Substitutions in a minibinder against a Legionella DUF4189 protein

The target was a DUF4189 domain-containing protein from Legionella, with the sequence: MKNKLITIAFCSIFLLSQTTLSAELSDSNYWKCTSYDADNKSWTAHSDYQITSINKAFDACKKQSRVPTTCKTSKEDCEAIVNGMTTRAMWRCLALDLAAVPWFSNIYDKASDAAMGAKAYCQANSALPETCYVYLFTCRNLNVRNF

The starting minibinder had the sequence: ESAYERAARSLLRLASYLREAHRNGELTFEEMKAVMRPELNQIAREAIKILDSDPDNEDVYDVLDLVITLAEILNSDDERVFDIIIEILEEVLS

Modelled complex:
């Protein structure tokens, strides 16, 4: 009797832990913002809303920084997290040469940097560098996004 | 008007014309894409050429960012992408 009650209580504790974990995992859509001071120290905050996350990160910086008057946070210091994954743009483009050899850029947060990076990579490594061109429709944002 | 605004205005005229022609049964969706894709690619080629000789030209970087974004949207088979493209271009020009 006591051993069965202990087993039931242990299973109930695991069910509560699993429920709590599921709730925490399902709350995976938020804004992550970072505030910086002049000493290059950083403070990160999370919230359901961008402006709230900015204000929380800024308040943390103002509270803890040695130089609180230098605290700053802007929209550029934020990223949206959707389903636990960053939505920061991750652009990659492809350049081709006359031999149709593909030259992939590094990943950039700006599409234009990916295009220029692909061309530069092709020009540095192709046997026919003067024939390098970016085919626009090979550019992809490798991060998931909604229209 | 900047090069960015000129490019956006030119693309808005084209996209609006194509959408109206499609609504009138004059073009299929694939024909619309076949007109739009070369135009986007030509603007990107010109932008990249300018940036090769003027790598600090932020207005031309903005043009290139715009056309790459529109090109990725246009890769979809969803006919609604022309409404999205027009909305983006109208926002750029507002």
């Amino acid at each position: 009797m006591k051993n069965k009650l202990i087993t039931i209580a242990f299973c109930s504790i695991f069910l509560l832990s699993q429920t709590t974990l599921s709730a925490e995992l399902s709350d995976s859509n938020y804004w992550k913002c970072t505030s910086y001071d002049a000493d290059n120290k950083s403070w990160t905050a999370h919230s359901d809303y961008q402006i709230t996350s900015i204000n929380k990160a800024f308040d943390a910086c103002k509270k803890q920084s040695r130089v609180p008057t230098t605290c700053k946070t802007s929209k550029e210091d934020c990223e949206a997290i959707v389903n636990g994954m960053t939505t920061r743009a991750m652009w990659r483009c492809l350049a081709l040469d006359l031999a149709a050899v593909p030259w992939f850029s590094n990943i950039y947060d700006k599409a234009s940097d990916a295009a220029m990076g692909a061309k530069a990579y092709c020009q540095a490594n192709s046997a026919l560098p003067e024939t390098c061109y970016v085919y626009l429709f090979t550019c992809r944002n490798l991060n998931v996004r909604n229209f | 008007e900047s090069a960015y605004e000129r490019a956006a205005r030119s693309l808005l005229r084209l996209a609006s014309y194509l959408r109206e022609a499609h609504r009138n049964g004059e073009l299929t969706f694939e024909e619309m894409k076949a007109v739009m894709r070369p135009e986007l690619n030509q603007i990107a080629r010109e932008a990249i050429k300018i940036l090769d000789s003027d790598p600090d030209n932020e207005d031309v970087y903005d043009v290139l960012d715009l056309v790459i974004t529109l090109a990725e949207i246009l890769n979809s088979d969803d006919e609604r992408v022309f409404d999205i493209i027009i909305e983006i271009l109208e926002e750029v020009l507002s």

All structures and outcomes described here were computed by a predictive model, not measured in the laboratory.

The first variant, L64I in helix 3 of the binder, was predicted to be damaging. L64 had rested against S112 and M116 on a target helix, whereas isoleucine kept only the contact with S112. The two side chains are the same size, but isoleucine branches closer to the backbone, which may have put M116 out of reach. The starting design remained the parent sequence.

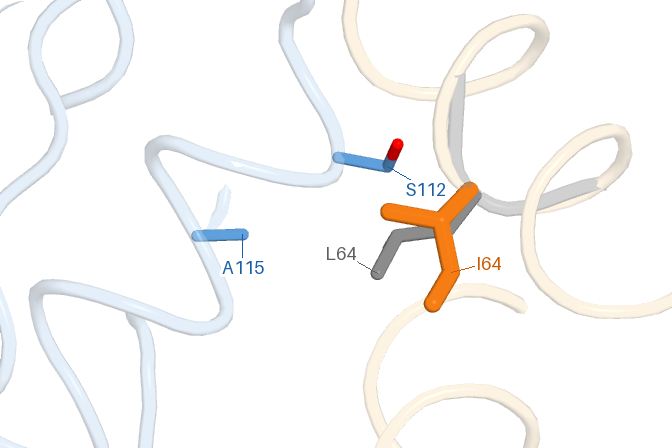
L64I beside target S112 and A115, with the old side chain in gray, the new one in orange and target residues in blue. Dashes in these pictures mark polar contacts in a single prediction; only those that persist from model to model count as bonds in the text.

Combining E72L and I73A in helix 3 was predicted to be severely damaging. E72 had lain against target W91 and R140 and hydrogen bonded to the backbone of N141, while I73 had no consistent partner. The variant could not be placed reliably on the target. Leucine's inability to form that hydrogen bond was a plausible cause, although I73A could have contributed.

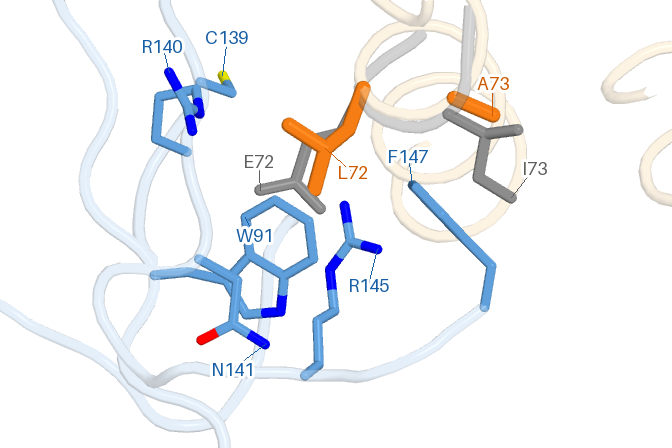
E72L and I73A with target W91, R140, N141 and F147.

I48N in helix 2, together with D65K in helix 3, was also predicted to be highly damaging. I48 had made nonpolar contacts with target M116, K119 and V134, and D65 had hydrogen bonded to both the side chain and backbone of target S112. No convincing complex emerged. Asparagine is a poor stand-in for a hydrophobic residue and lysine cannot accept those hydrogen bonds, so either substitution might have been responsible.

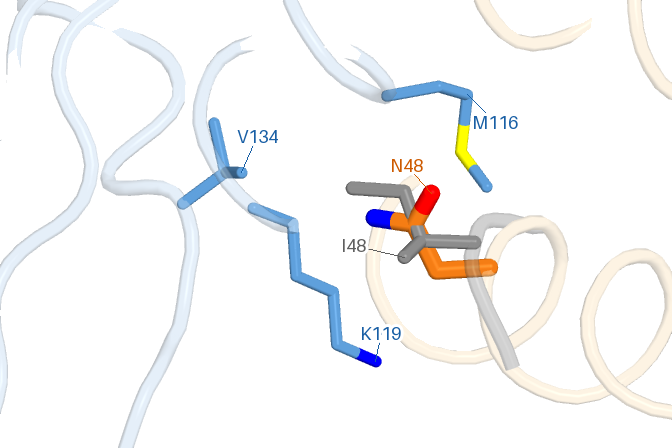
I48N with target M116, K119 and V134.

The substitution L64Y was predicted to be severely damaging, and it left the binder's position uncertain. The space that leucine had occupied beside target S112 and M116 was probably too confined for a tyrosine ring. Taken with L64I, this suggested a site sensitive to both shape and size.

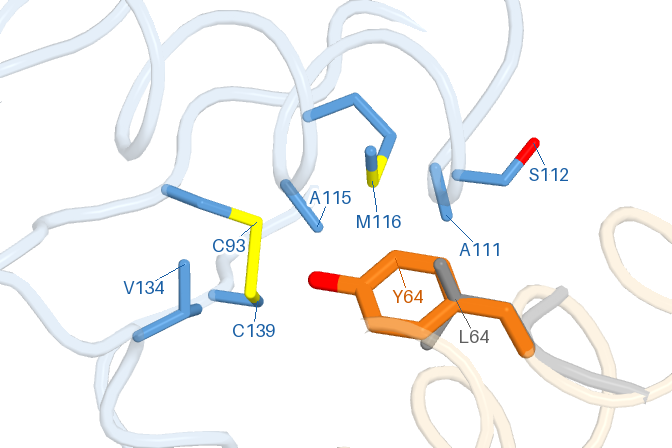
L64Y among target A111, S112, A115 and M116.

In helix 2, R37M was predicted to be damaging. R37 had leaned on target F137, but methionine made no lasting contact, and binder L40 lost its own contact with F137 as well. Arginine can lay its long chain and flat, charged tip against an aromatic ring, which may explain why a more hydrophobic residue served less well.

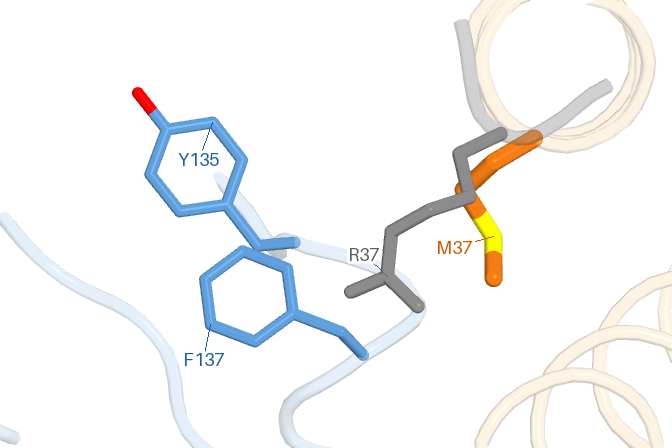
R37M near target Y135 and F137.

A71Q, in helix 3, was predicted to be strongly damaging. The alanine methyl group had sat directly against target L136 and F137, and with glutamine the model found no dependable arrangement of the two proteins. A longer, polar side chain probably did not fit where the helix approached this hydrophobic patch so closely.

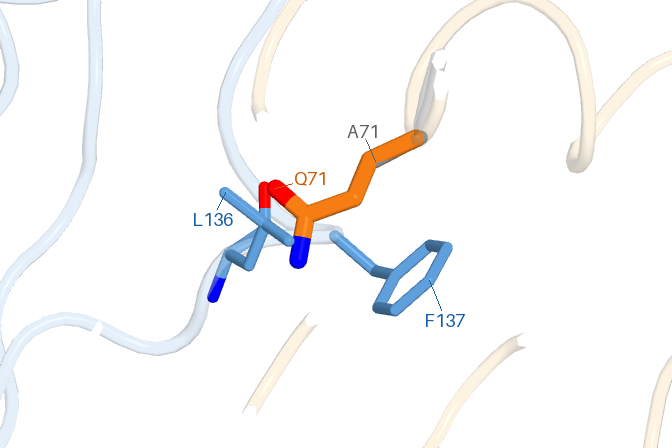
A71Q facing target L136 and F137.

A variant carrying A44P and A71D was likewise predicted to be very damaging. A44 in helix 2 had touched target L136, part of the patch that A71 also covered, and the variant had no well-defined binding mode. Proline tends to disrupt a helix and aspartate is costly to bury, but the pairing left these explanations unresolved.

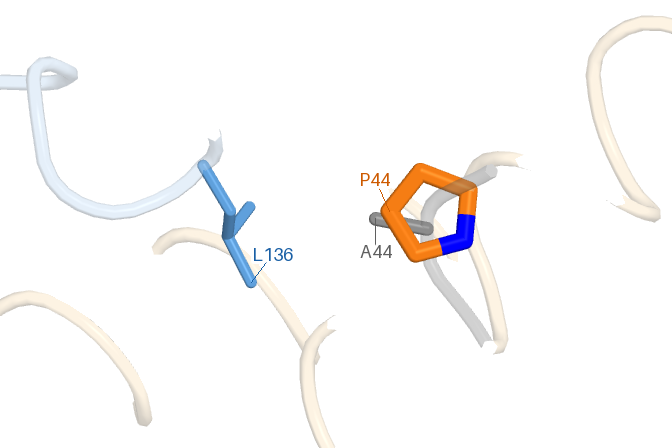
A44P next to target L136.

For L51F in helix 2, the predicted effect was damaging. L51 had packed against target M116, and the binder could no longer be positioned with confidence once phenylalanine replaced it. Both residues are hydrophobic, so the bulk or rigidity of the ring was the likelier problem.

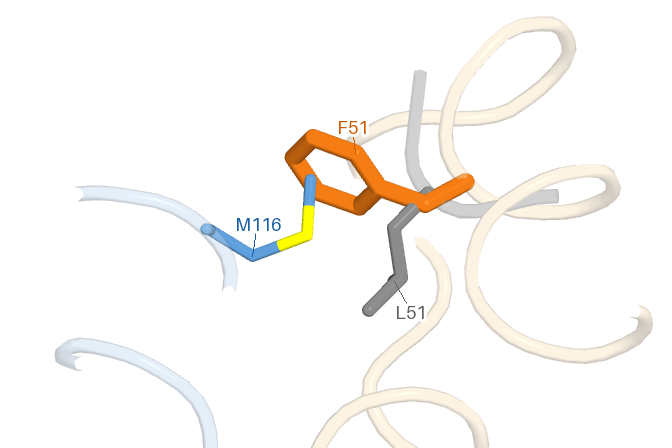
L51F next to target M116.

The pair D52W and Y61R was predicted to be advantageous. In helix 2, D52 had formed a salt bridge with target K119; tryptophan instead spread across M116, K119, A120 and Q123 on the target helix. In helix 3, Y61 had simply rested on target S112, whereas arginine hydrogen bonded to it and formed a salt bridge with target D113. Broader packing, the new charge pairing or both apparently outweighed the losses, which included the contact between binder L64 and target M116. This variant became the parent sequence.

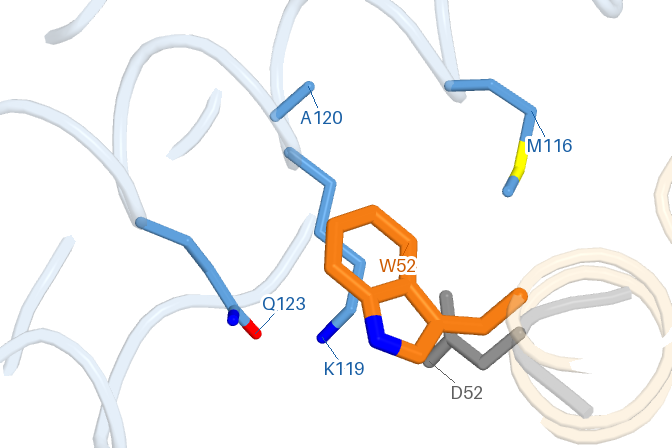
D52W with target M116, K119, A120 and Q123.

Against the new parent sequence, I68N with N75Y was predicted to be severely damaging. In helix 3, I68 had nestled among target W91, A111, L136 and C139, and N75 had hydrogen bonded to the backbone of target F137. The modelled complex became unreliable, perhaps because an amide entered nonpolar surroundings, or because tyrosine could not reproduce the hydrogen bond.

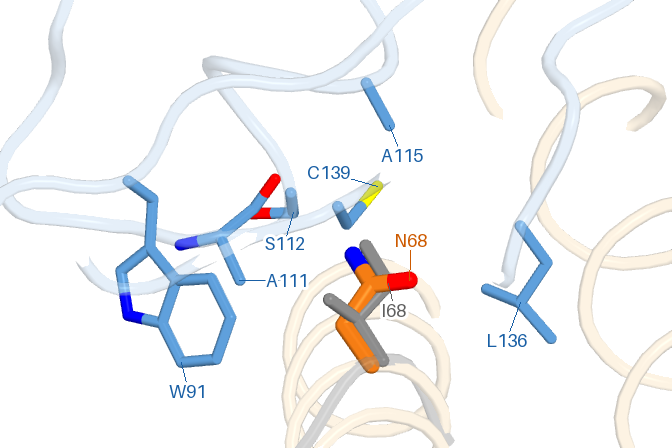
I68N among target W91, A111, L136 and C139.

Introducing A71Q and E72Q together was predicted to be highly damaging, and no trustworthy placement resulted. E72Q removed a negative charge beside target R140, which may have mattered. However, A71Q alone had already had a similarly large effect, so crowding at target L136 and F137 could have been explanation enough.

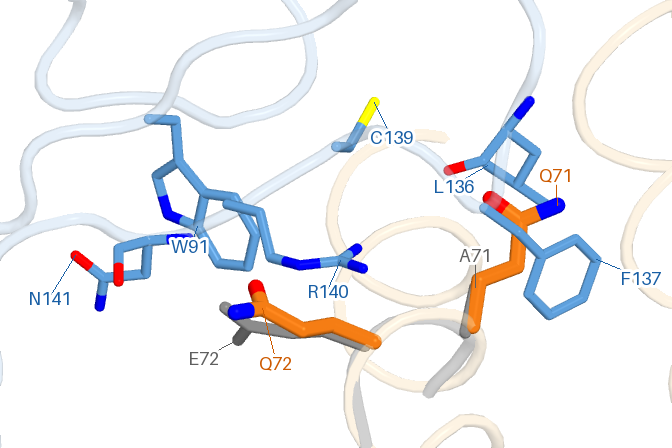
A71Q and E72Q with target W91, L136, F137, R140 and N141.

The combination of L51D and I68V was predicted to be strongly damaging. Aspartate brought a charge to the position that had covered target M116, while valine shortened the side chain facing target W91 and L136. The first was chemically the more drastic substitution, but with no credible structure and neither tested alone, the cause remained open.

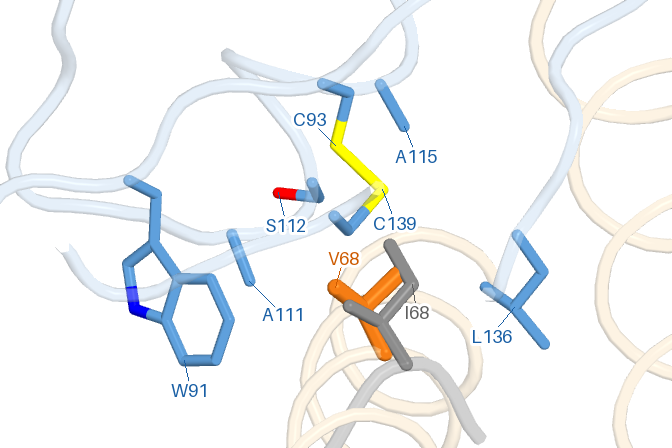
I68V among target W91, A111, L136 and C139.

On its own, W52N was predicted to be severely damaging. Asparagine only grazed target M116 and K119 and no longer reached A120 or Q123. Because binder R61 was still present, this variant showed that position 52 mattered in its own right, most likely through the broad surface that tryptophan laid on the target helix.

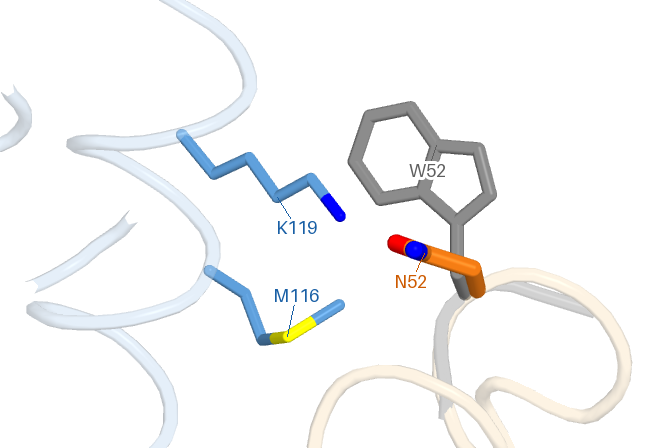
W52N beside target M116 and K119.

I68A and L74M, both in helix 3, were together predicted to be advantageous. Of the target residues that had surrounded I68, alanine retained only W91, and M74 lost the faint contact that L74 had made with target F137. The binder shifted, however. Its N41 now packed against target L136 and hydrogen bonded to that residue's backbone, and its D62 reached target K2, although its E72 gave up the hydrogen bond to target N141. A smaller residue at 68 may have allowed the helices to settle differently, but neither substitution was isolated. Both were carried into the parent sequence.

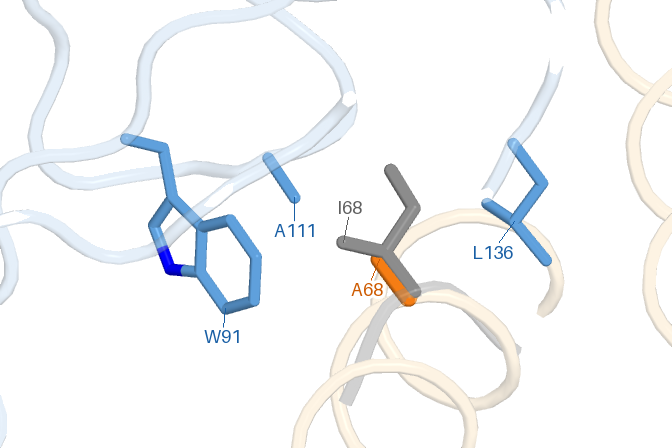
I68A with target W91, A111 and L136.

Next, L66D with A68S was predicted to be damaging. Serine preserved the contact with target W91, though it added a hydroxyl to a largely nonpolar site. L66 in helix 3 had lain against target L5, whereas aspartate merely brushed target K2. Binder D62 also lost its salt bridge to K2, and binder I73 its contact with target I13. The cost could have arisen at position 68 or along this N-terminal stretch of the target.

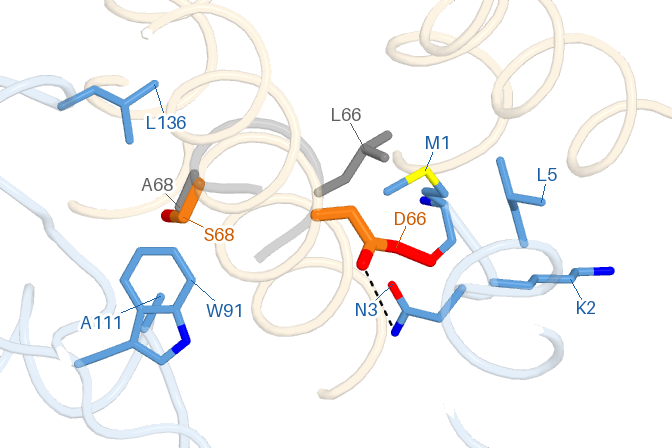
L66D and A68S with target K2, L5, W91 and L136.

A variant with L64N and A71F was predicted to be very damaging, and its orientation on the target was unresolved. Asparagine replaced the leucine beside target S112, and phenylalanine put a large ring where alanine had met target L136 and F137. The result was consistent with earlier signs that position 64 needed leucine's shape and that position 71 had little spare room.

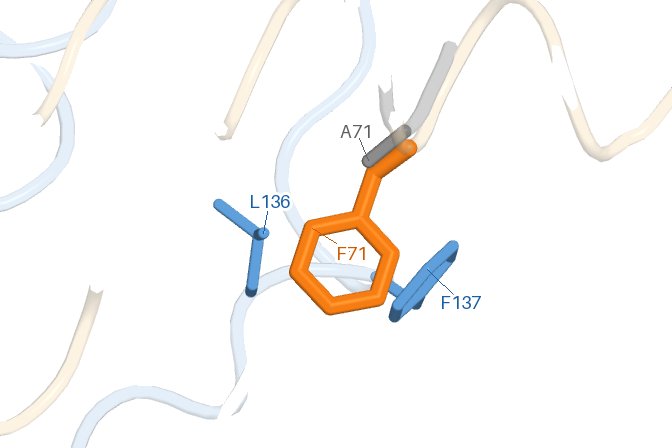
A71F facing target L136 and F137.

The single substitution R45Q, in helix 2, was predicted to be advantageous. Arginine had scarcely engaged target Y133, but glutamine packed against it and hydrogen bonded to the backbone of target V134. Binder N41 also gained a hydrogen bond to Y133, while binder I48 and V92 lost contact with target V134 and L5, respectively. The shorter, neutral amide seemed better matched to the exposed backbone of this target loop, and the variant became the parent sequence.

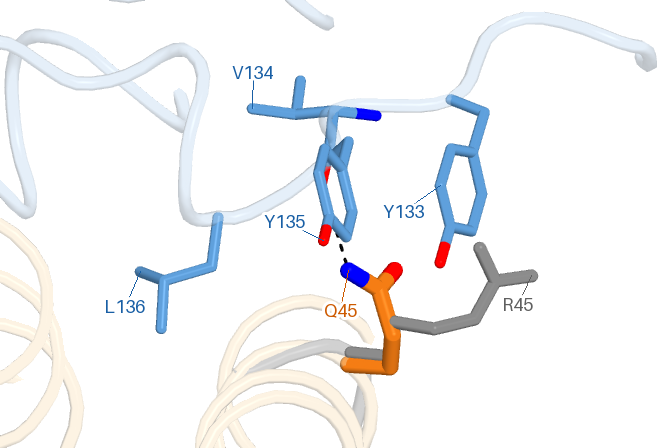
R45Q alongside target Y133, V134, Y135 and L136.

L40D, also in helix 2, was predicted to be severely damaging. Leucine had packed against target F137, whereas aspartate made only glancing contact with L136 and F137. A short, charged side chain probably covered this hydrophobic patch poorly and was costly to withdraw from water.

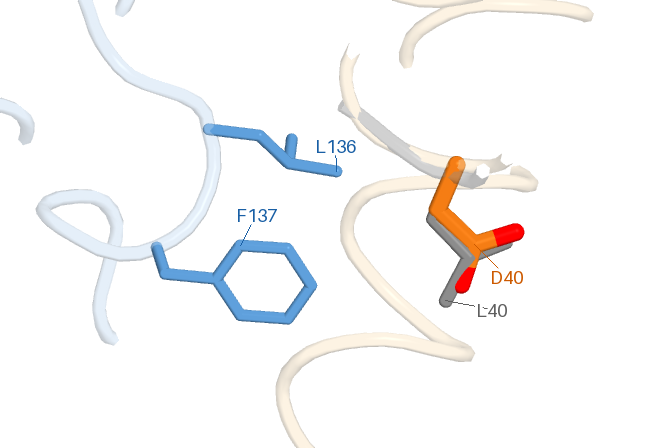
L40D near target L136 and F137.

The best design overall carried R45Q, D52W, Y61R, I68A and L74M, and was predicted to be far better than the starting design, with a confidently modelled interface. Its sequence was: ESAYERAARSLLRLASYLREAHRNGELTFEEMKAVMRPELNQIAQEAIKILWSDPDNEDVRDVLDLVATLAEIMNSDDERVFDIIIEILEEVLS

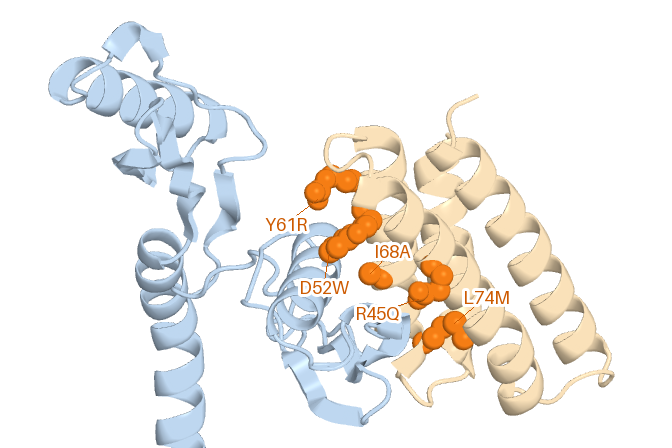
The final complex, with the target in pale blue, the binder in pale orange and side chains that differ from the start as orange spheres.

Taken together, the predictions favored a binder whose helices 2 and 3 covered two hydrophobic areas of the target. At target L136 and F137, they favored alanine at binder position 71 and probably at 44, flanked by L40 and R37. Along the target helix from S112 to Q123, they favored leucine at binder positions 51 and 64, a broad aromatic residue at 52 and probably an aliphatic one at 48. Alanine at 68, facing target W91, was favored in combination with M74.

Around these areas, the preferred design used polar side chains with specific partners. Binder N41 and Q45 hydrogen bonded to the target segment from Y133 to L136, binder D65 to target A111 and S112, and binder R61 and E72 formed salt bridges with target D113 and R140, respectively. The predictions disfavored a negative charge at 40, a small polar residue at 52, aromatic rings at 51 or 64, and every larger residue tried at 71. On the weaker evidence of paired substitutions, they also argued against proline at 44, polar residues at 48, 51, 64 or 68, and removing the acidic side chains at 65 and 72.